The target was a DUF6916 domain-containing protein.

Target sequence: MLDSLTSADFVPRLQEAFWLSYEPSAPAVEVELIEVTDLGDPPPAGYPIRRRPFSLVFRAPRTCHLPQRIYTLENHTLGQLDLFLVPIGPDSRGMCYEAVFT

Starting nanobody, numbered sequentially along its chain: QVQLQESGGGLVQAGGSLRLSCAKSGRGVLFLIMGWFRQAPGKEREFVAAIHSFIGSTNYADSVKGRFTILRDKGMNTAYLQMNSLEPEDTAVYYCAAYAYDLISREVKFFWGQGTQVTVSS

Here is the predicted structure of the unmutated complex.
């Protein structure tokens, strides 16, 4: 399922809420999908990539300080996704995290 | 900057086994996929095996399925290629390869090691 998604599945979700779970006992953190970006060309011929790599950027509340790891995110349309998020620092409106799909 | 260091190559008789290692290092990058390619004399470099760094899913060339296994060492930044039931046709220079995301430039990049020779005698 996650292997078959492309940037096209996420573009309609721009500005939508995703709910991030990081601990079983903590309430989910609401984050917003703010960027969908297609990345570079495919790797050399023969390398078994089935999709163009892309990145997602999510904005969380400014007080959010999540370490780099896999988190479960939920969206009403896409359901549950396990995404490796990397903190990329704040923007003017919150704390940002990036996931890269390959 | 990214560095890939292969080791474990050598001479082995047909039916034997070898394990190749690839140590990786690099600041400011995420290693997304680690893999192995090989190049026999007079032939083009061909894909052998790959493993996705986070999910752990694997892919193999048809010619090596069931004989080769790609593995990773949790926490040590090392990928391995276990090669069993080796045949003379497996003789090649084996290259470690990494598909990595540069967190600063926000670009994906492909890196090669220098290669290690595997020779399978009949």
């Amino acid at each position: 399922m996650l292997d078959s998604l492309t940037s096209a599945d996420f573009v309609p979700r721009l500005q939508e809420a995703f709910w991030l779970s990081y601990e079983p006992s903590a309430p989910a953190v609401e984050v917003e999908l703010i960027e969908v970006t297609d990345l570079g060309d495919p790797p050399p011929a023969g390398y078994p990539i089935r999709r163009r790599p892309f990145s997602l950027v999510f904005r969380a509340p400014r007080t959010c300080h999540l370490p780099q790891r896999i988190y479960t995110l939920e969206n009403h349309t896409l359901g549950q996704l396990d995404l490796f998020l990397v903190p990329i620092g704040p923007d003017s409106r919150g704390m940002c995290y990036e996931a890269v799909f390959t | 900057q990214v560095q890939l260091q292969e080791s474990g190559g050598g001479l082995v008789q047909a039916g034997g086994s070898l394990r190749l290692s690839c140590a990786k290092s690099g600041r400011g990058v995420l290693f997304l996929i680690m893999g192995w390619f090989r190049q026999a004399p007079g032939k083009e470099r061909e894909f052998v095996a790959a493993i996705h760094s986070f999910i752990g899913s694997t892919n193999y060339a048809d010619s090596v399925k069931g004989r080769f296994t790609i593995l990773r060492d949790k926490g040590m930044n090392t990928a391995y290629l276990q090669m069993n039931s080796l045949e003379p046709e497996d003789t090649a220079v084996y290259y470690c390869a990494a598909y990595a995301y540069d967190l600063i430039s926000r670009e994906v990049k492909f890196f090669w090691g220098q290669g290690t020779q595997v020779t399978v005698s009949s």

Every structure and change in binding described here was predicted by computer, and none was measured at the bench.

The first trial made the mutation L32F in the binder's CDR1 loop, and computed binding went down sharply against the starting design, which served as the reference. Leu32 had rested against the target's Val100 and Thr102. With phenylalanine there, the model could no longer place the nanobody with confidence. Both side chains are hydrophobic, so the trouble was probably size or shape, with a rigid ring fitting poorly where a smaller, branched side chain had sat.

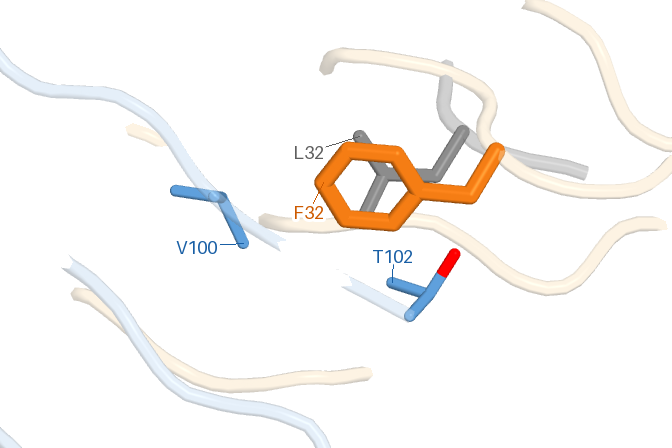
L32F beside the target's Val100 and Thr102, with the old side chain in gray, the new one in orange and target residues in blue. Only one of the repeated predictions is pictured each time, with dashes for its possible hydrogen bonds; the text goes by what most predictions agree on, which may be fewer bonds.

G56D, in CDR2, left the ranking about where it was. Neither the glycine nor the aspartate kept up any contact with the target, which may be why a new side chain and a negative charge made so little difference. The mutation was not carried forward.

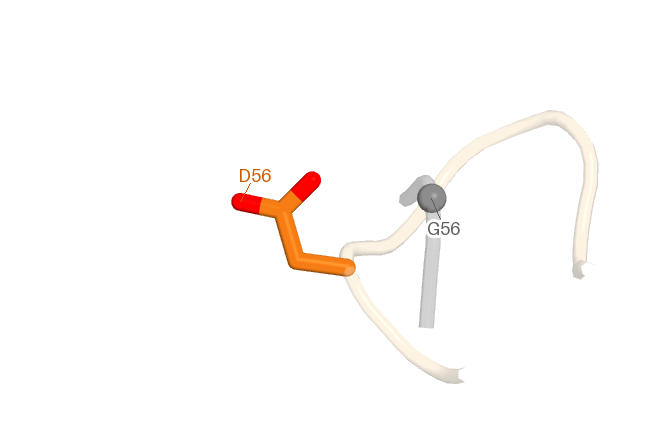
G56D, with no target residue near enough to be drawn.

Back in CDR1, I33T made the design less likely to bind, by the model. Ile33 had lain against the target's Tyr47 and Ile49, and the threonine version yielded no reliable arrangement of the complex. Threonine is branched like isoleucine, but it is shorter and carries a hydroxyl, so it plausibly offered too little nonpolar surface to those neighbors.

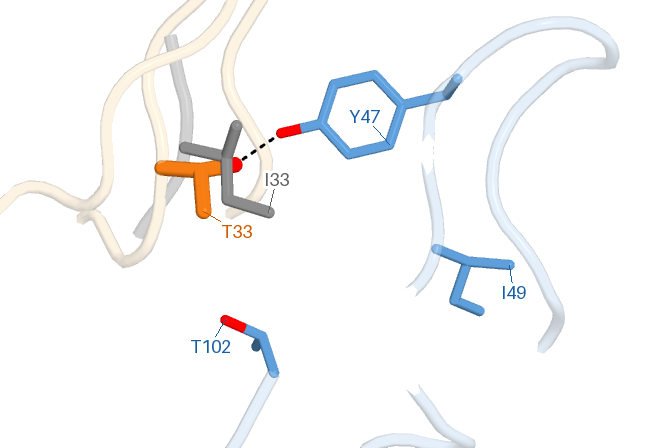
I33T with the target's Tyr47, Ile49 and Thr102.

The next trial, L32G, ranked lower than the reference. Glycine removed the side chain that had met the target's Val100 and Thr102, and the model was left unsure how the two proteins fit together. Lost packing and a floppier CDR1 were both possible causes. Taken with the phenylalanine result, this suggested a site suited to a medium-sized hydrophobic residue.

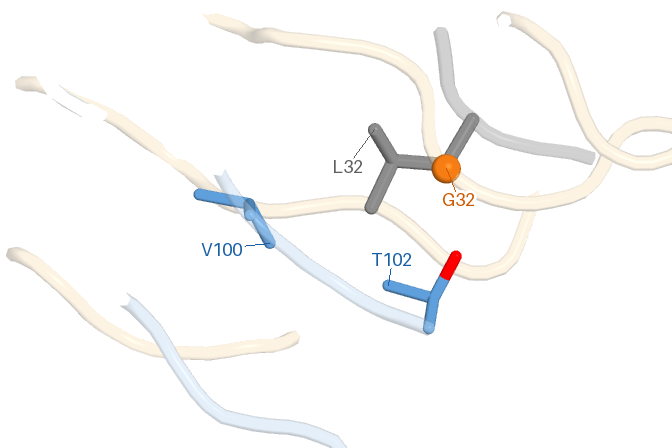
L32G next to Val100 and Thr102 of the target.

In CDR3, Y99D brought a predicted loss. The binder's Tyr99 had touched Pro43, Ile49 and Thr102 on the target, whereas the aspartate variant had no dependable structure to inspect. Aromatic rings pair well with proline and aliphatic side chains, and a short, charged group was probably a poor substitute among them.

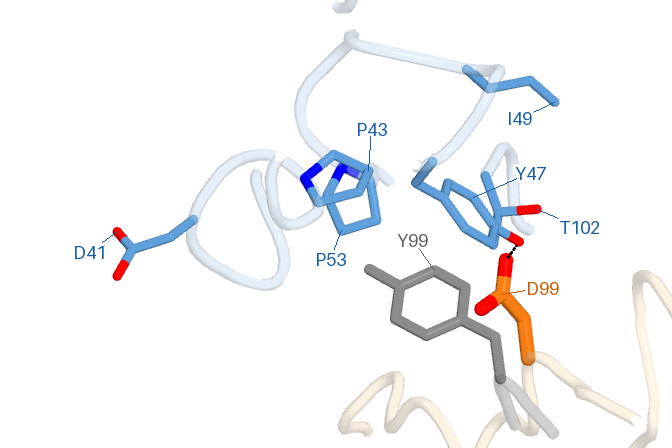
Y99D among target residues including Pro43, Ile49 and Thr102.

The modelled interface also deteriorated with Y101R, a little further along CDR3. Tyr101 had been doing double duty, leaning on the target's Leu39 and Val100 while hydrogen bonding to its Glu98. Arginine might look like a natural partner for that glutamate, but the model found no convincing way to dock the variant. The likely lesson was that a complementary charge could not replace a ring that served both the nonpolar and polar parts of this surface.

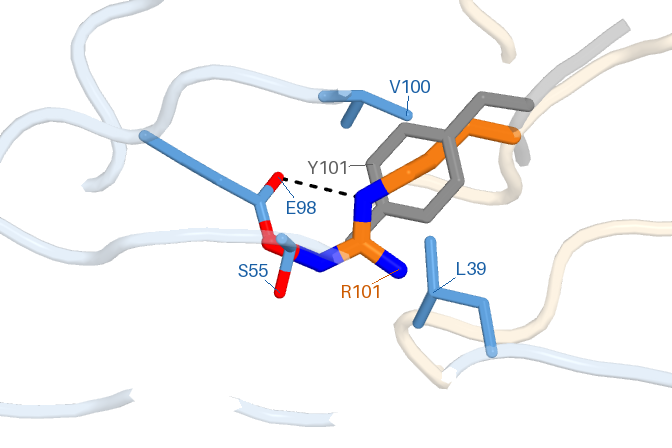
Y101R with the target's Leu39, Ser55, Glu98 and Val100.

With I55Y, in CDR2, computed binding went up by a wide margin. Ile55 had made no lasting contact, but the tyrosine reached the target's Leu2, Ile70, Leu83 and Phe84 and formed a hydrogen bond to the backbone of Phe84. Elsewhere, the binder's Leu30 lost touch with that same phenylalanine, and its framework residue Phe47 parted from the target's Gly46. Those losses were apparently a small price for a side chain long enough to cover a hydrophobic patch and able to anchor itself to the main chain. This design became the reference.

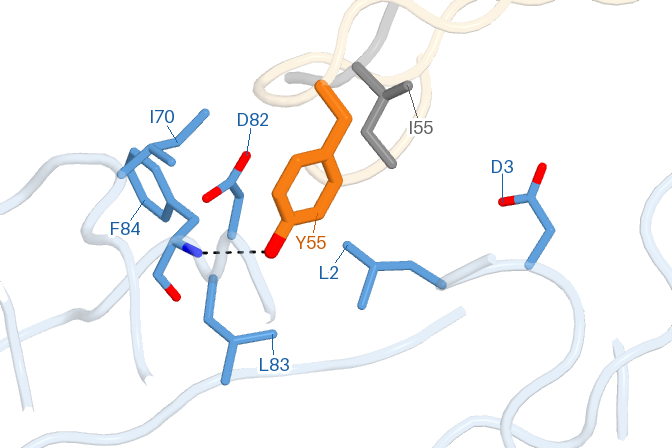
I55Y and nearby target residues, including Leu2, Ile70, Leu83 and Phe84.

Y55A, at the same position, ranked far below the new reference. The tyrosine's packing and its hydrogen bond to the target's Phe84 both disappeared, and alanine made no consistent contact in their place. A methyl group presumably could not span the gap, which supported the idea that the earlier gain came from what tyrosine added rather than from removing isoleucine.

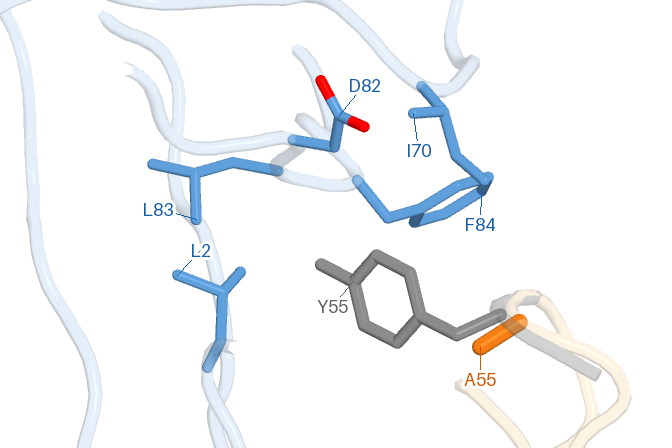
Y55A with the target's Leu2, Ile70, Asp82, Leu83 and Phe84.

Next door in CDR2, F54Y produced no appreciable change in computed binding. The binder's Phe54 had sat against the target's Phe84, and tyrosine did the same. The shared ring seemed to be the useful part, with the extra hydroxyl neither helping nor getting in the way. The reference kept its phenylalanine.

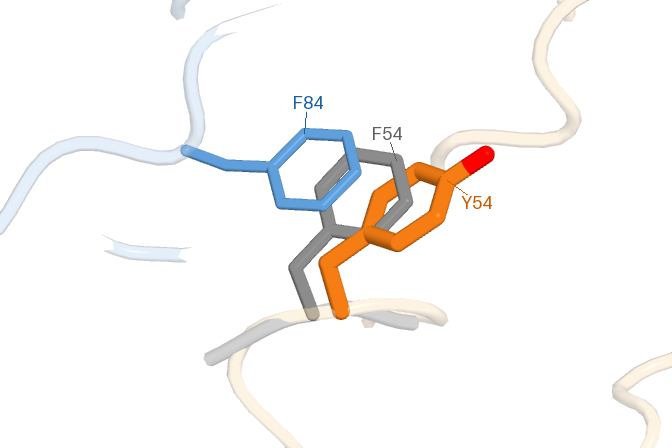
F54Y beside the target's Phe84.

The modelled interface improved with L30R, in CDR1. Leu30 had contacted the target's Val86, and arginine preserved that contact while adding a salt bridge to the target's Glu98. Arginine's hydrocarbon stem and charged tip probably suited a place where a hydrophobic residue lay close to an acidic one.

Other contacts shifted too. The binder's Val108 gained a main-chain hydrogen bond with the backbone of the target's Leu39, while the binder's Tyr55 let go of the target's Leu2. In CDR3, Arg106 lost its salt bridge to the target's Glu35 and its hydrogen bond to the target's Ser55. The predicted gain therefore could not be assigned to the new salt bridge alone. The design carrying both I55Y and L30R became the reference.

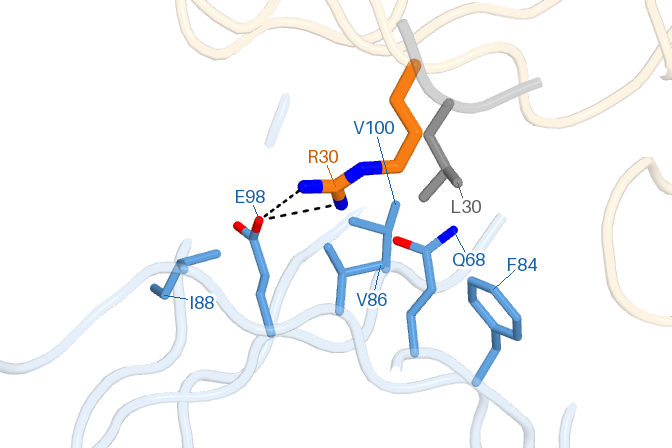
L30R among target residues including Phe84, Val86 and Glu98.

R106M, in CDR3, ranked about level with this reference. Arg106 had formed a salt bridge with the target's Glu98, whereas methionine only grazed the target's Leu39. That charge pair appeared dispensable, perhaps because the binder's Arg30 and Tyr101 already engaged the same glutamate. With no predicted gain from the swap, Arg106 stayed.

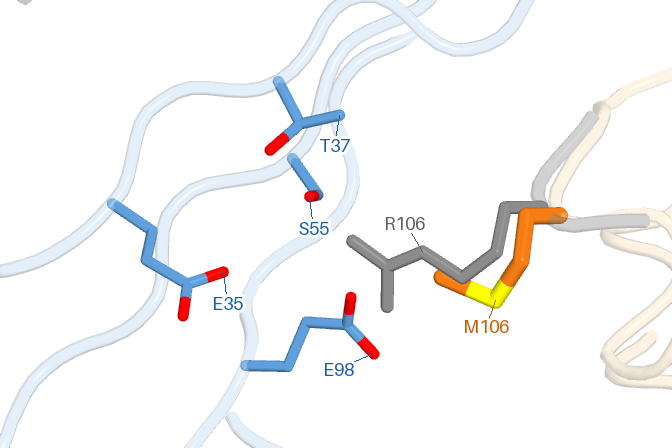
R106M with Glu35, Thr37, Ser55 and Glu98 of the target.

Computed binding went down with I33D in CDR1. In the reference, Ile33 packed against the target's Tyr47. Aspartate instead made hydrogen bonds to Tyr47 and Thr102, and the binder's Trp112 picked up a contact with the target's Pro44. New hydrogen bonds need not be a net benefit, since a carboxylate must give up favorable interactions with water to enter an interface. As with threonine, the result pointed to a preference for nonpolar packing at this position.

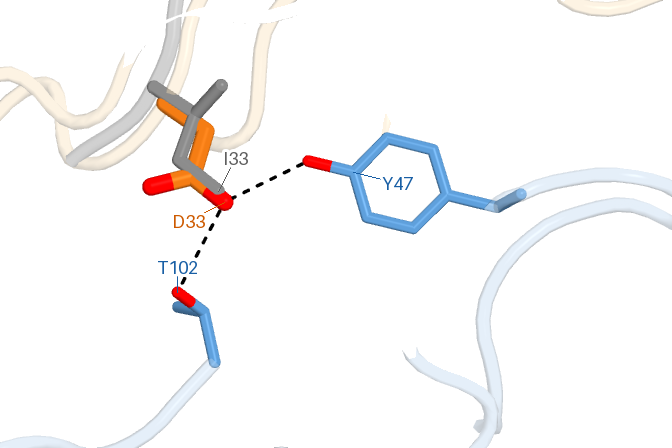
I33D alongside the target's Tyr47 and Thr102.

F54P, in CDR2, left the nanobody less likely to bind in the model's estimate. Proline still touched the target's Phe84, as phenylalanine had, but the neighboring binder residue Tyr55 lost its contact with the target's Leu83. In CDR3, Tyr99 gained a hydrogen bond to the backbone of the target's Asp41 and a contact with its Pro53, and Arg106 regained the salt bridge to the target's Glu35. These mixed changes did not clearly explain the loss. One possibility was that proline, which restricts the backbone and lacks an aromatic face, seated CDR2 less well.

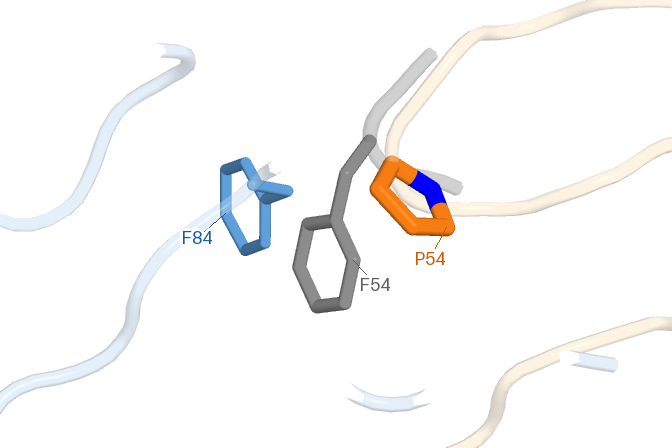
F54P next to Phe84 of the target.

Computed binding held roughly steady after F110W in CDR3. Phe110 had spread across Pro43, Pro44 and Tyr47 in a target loop, while tryptophan retained only the contact with Tyr47. The contacts alone did not account for the even result, although the larger ring may have made up for the lost prolines. The mutation was not kept.

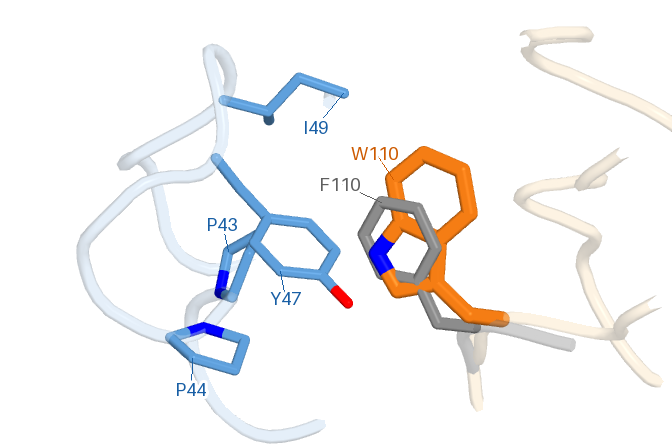
F110W with the target's Pro43, Pro44, Tyr47 and Ile49.

In CDR1, L32W caused a large predicted loss. Tryptophan still met the target's Val100 and Thr102, as leucine had, and the binder's Tyr55 recovered its contact with the target's Leu2. However, the binder's Arg30 lost its salt bridge to the target's Glu98. That was unlikely to be the whole story, because phenylalanine at position 32 had also fared very poorly before Arg30 was present. Too much bulk for the site was the simpler reading of both results.

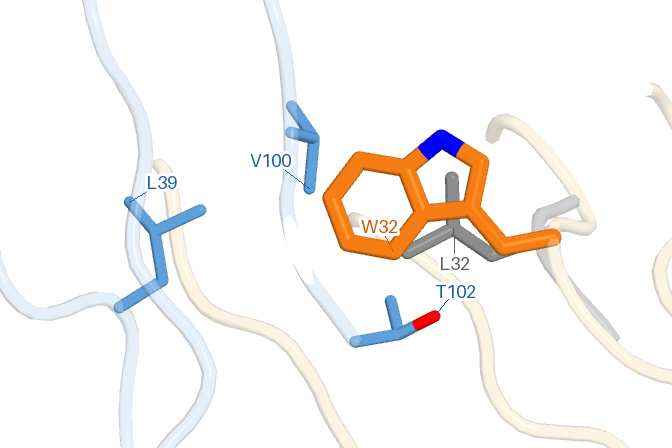
L32W near the target's Leu39, Val100 and Thr102.

With F110D in CDR3, the modelled interface deteriorated. Aspartate stayed in contact with the target's Pro44 but gave up Pro43 and Tyr47, while the binder's framework residue Phe37 gained a contact with the target's Gly46. Since tryptophan had been tolerated here, this proline-rich target loop seemed to favor a broad aromatic surface over a small, charged one.

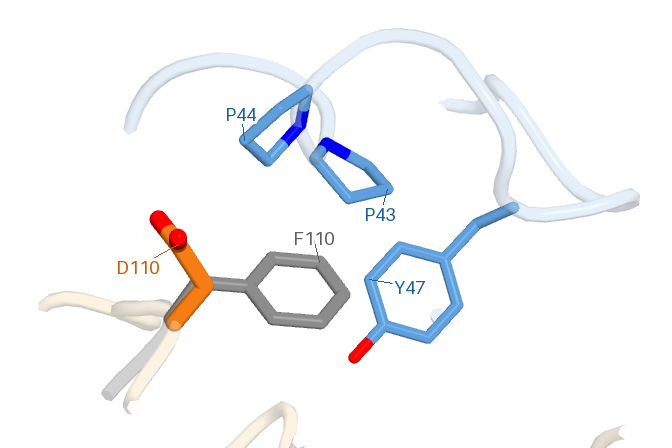
F110D beside Pro43, Pro44 and Tyr47 of the target.

Y55I restored the original CDR2 residue while keeping Arg30, and it ranked lower than the reference. Tyrosine had covered the target's Ile70, Leu83 and Phe84 and hydrogen bonded to the Phe84 backbone, whereas isoleucine merely brushed Ile70. The binder's Arg106 recovered its salt bridge to the target's Glu35 and its hydrogen bond to the target's Ser55, but these evidently did not compensate. Tyr55 still mattered to the prediction with Arg30 in place.

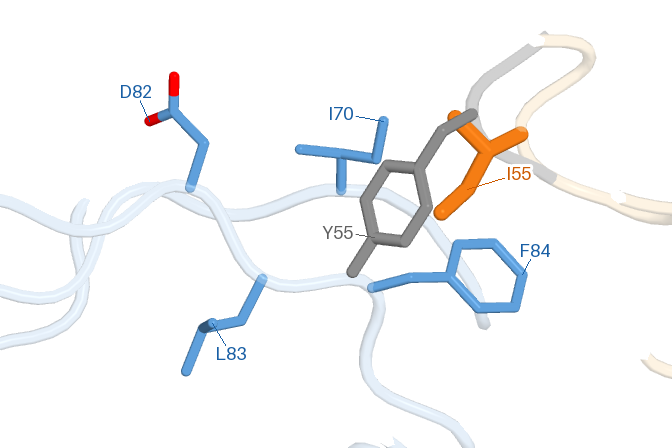
Y55I with the target's Ile70, Asp82, Leu83 and Phe84.

The best design overall carried L30R and I55Y. It ranked far higher than the starting nanobody, and its interface was predicted with confidence.

Final sequence: QVQLQESGGGLVQAGGSLRLSCAKSGRGVRFLIMGWFRQAPGKEREFVAAIHSFYGSTNYADSVKGRFTILRDKGMNTAYLQMNSLEPEDTAVYYCAAYAYDLISREVKFFWGQGTQVTVSS

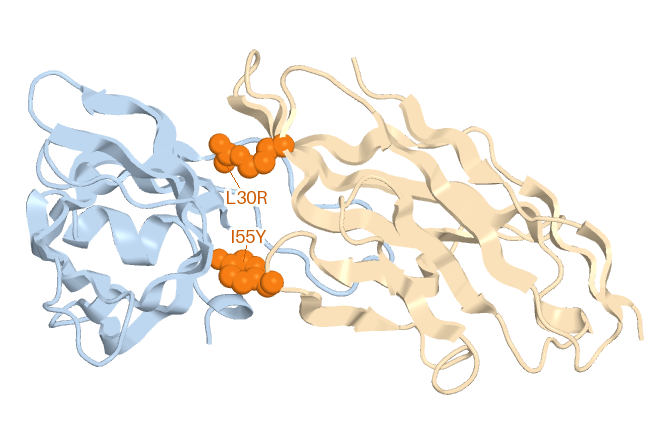
The whole final complex, with the target in pale blue, the binder in pale orange and the side chains changed by L30R and I55Y as orange spheres.

Against this target, the predictions favored hydrophobic and aromatic packing, with polar groups that added to it. The clearest case was tyrosine at binder position 55, which covered the target's Ile70, Leu83 and Phe84 and bonded to the backbone there. Arginine at position 30 followed the same pattern, keeping a contact with the target's Val86 while reaching its Glu98.

The rest of the modelled interface favored a medium-sized leucine at position 32 against the target's Val100 and Thr102, and a nonpolar isoleucine at 33 against its Tyr47. Aromatic rings suited position 54, facing the target's Phe84, and position 110, facing its proline-rich loop, with some freedom in the choice of ring. The binder's Tyr99 and Tyr101 also looked worth keeping, although each was compared with only one charged replacement. Positions 56 and 106 each tolerated the single change tried.

The changes to avoid, by these predictions, were bulky rings or glycine at 32, proline at 54, smaller aliphatic residues at 55, polar residues at 33, and charged residues in place of the rings at 99, 101 and 110.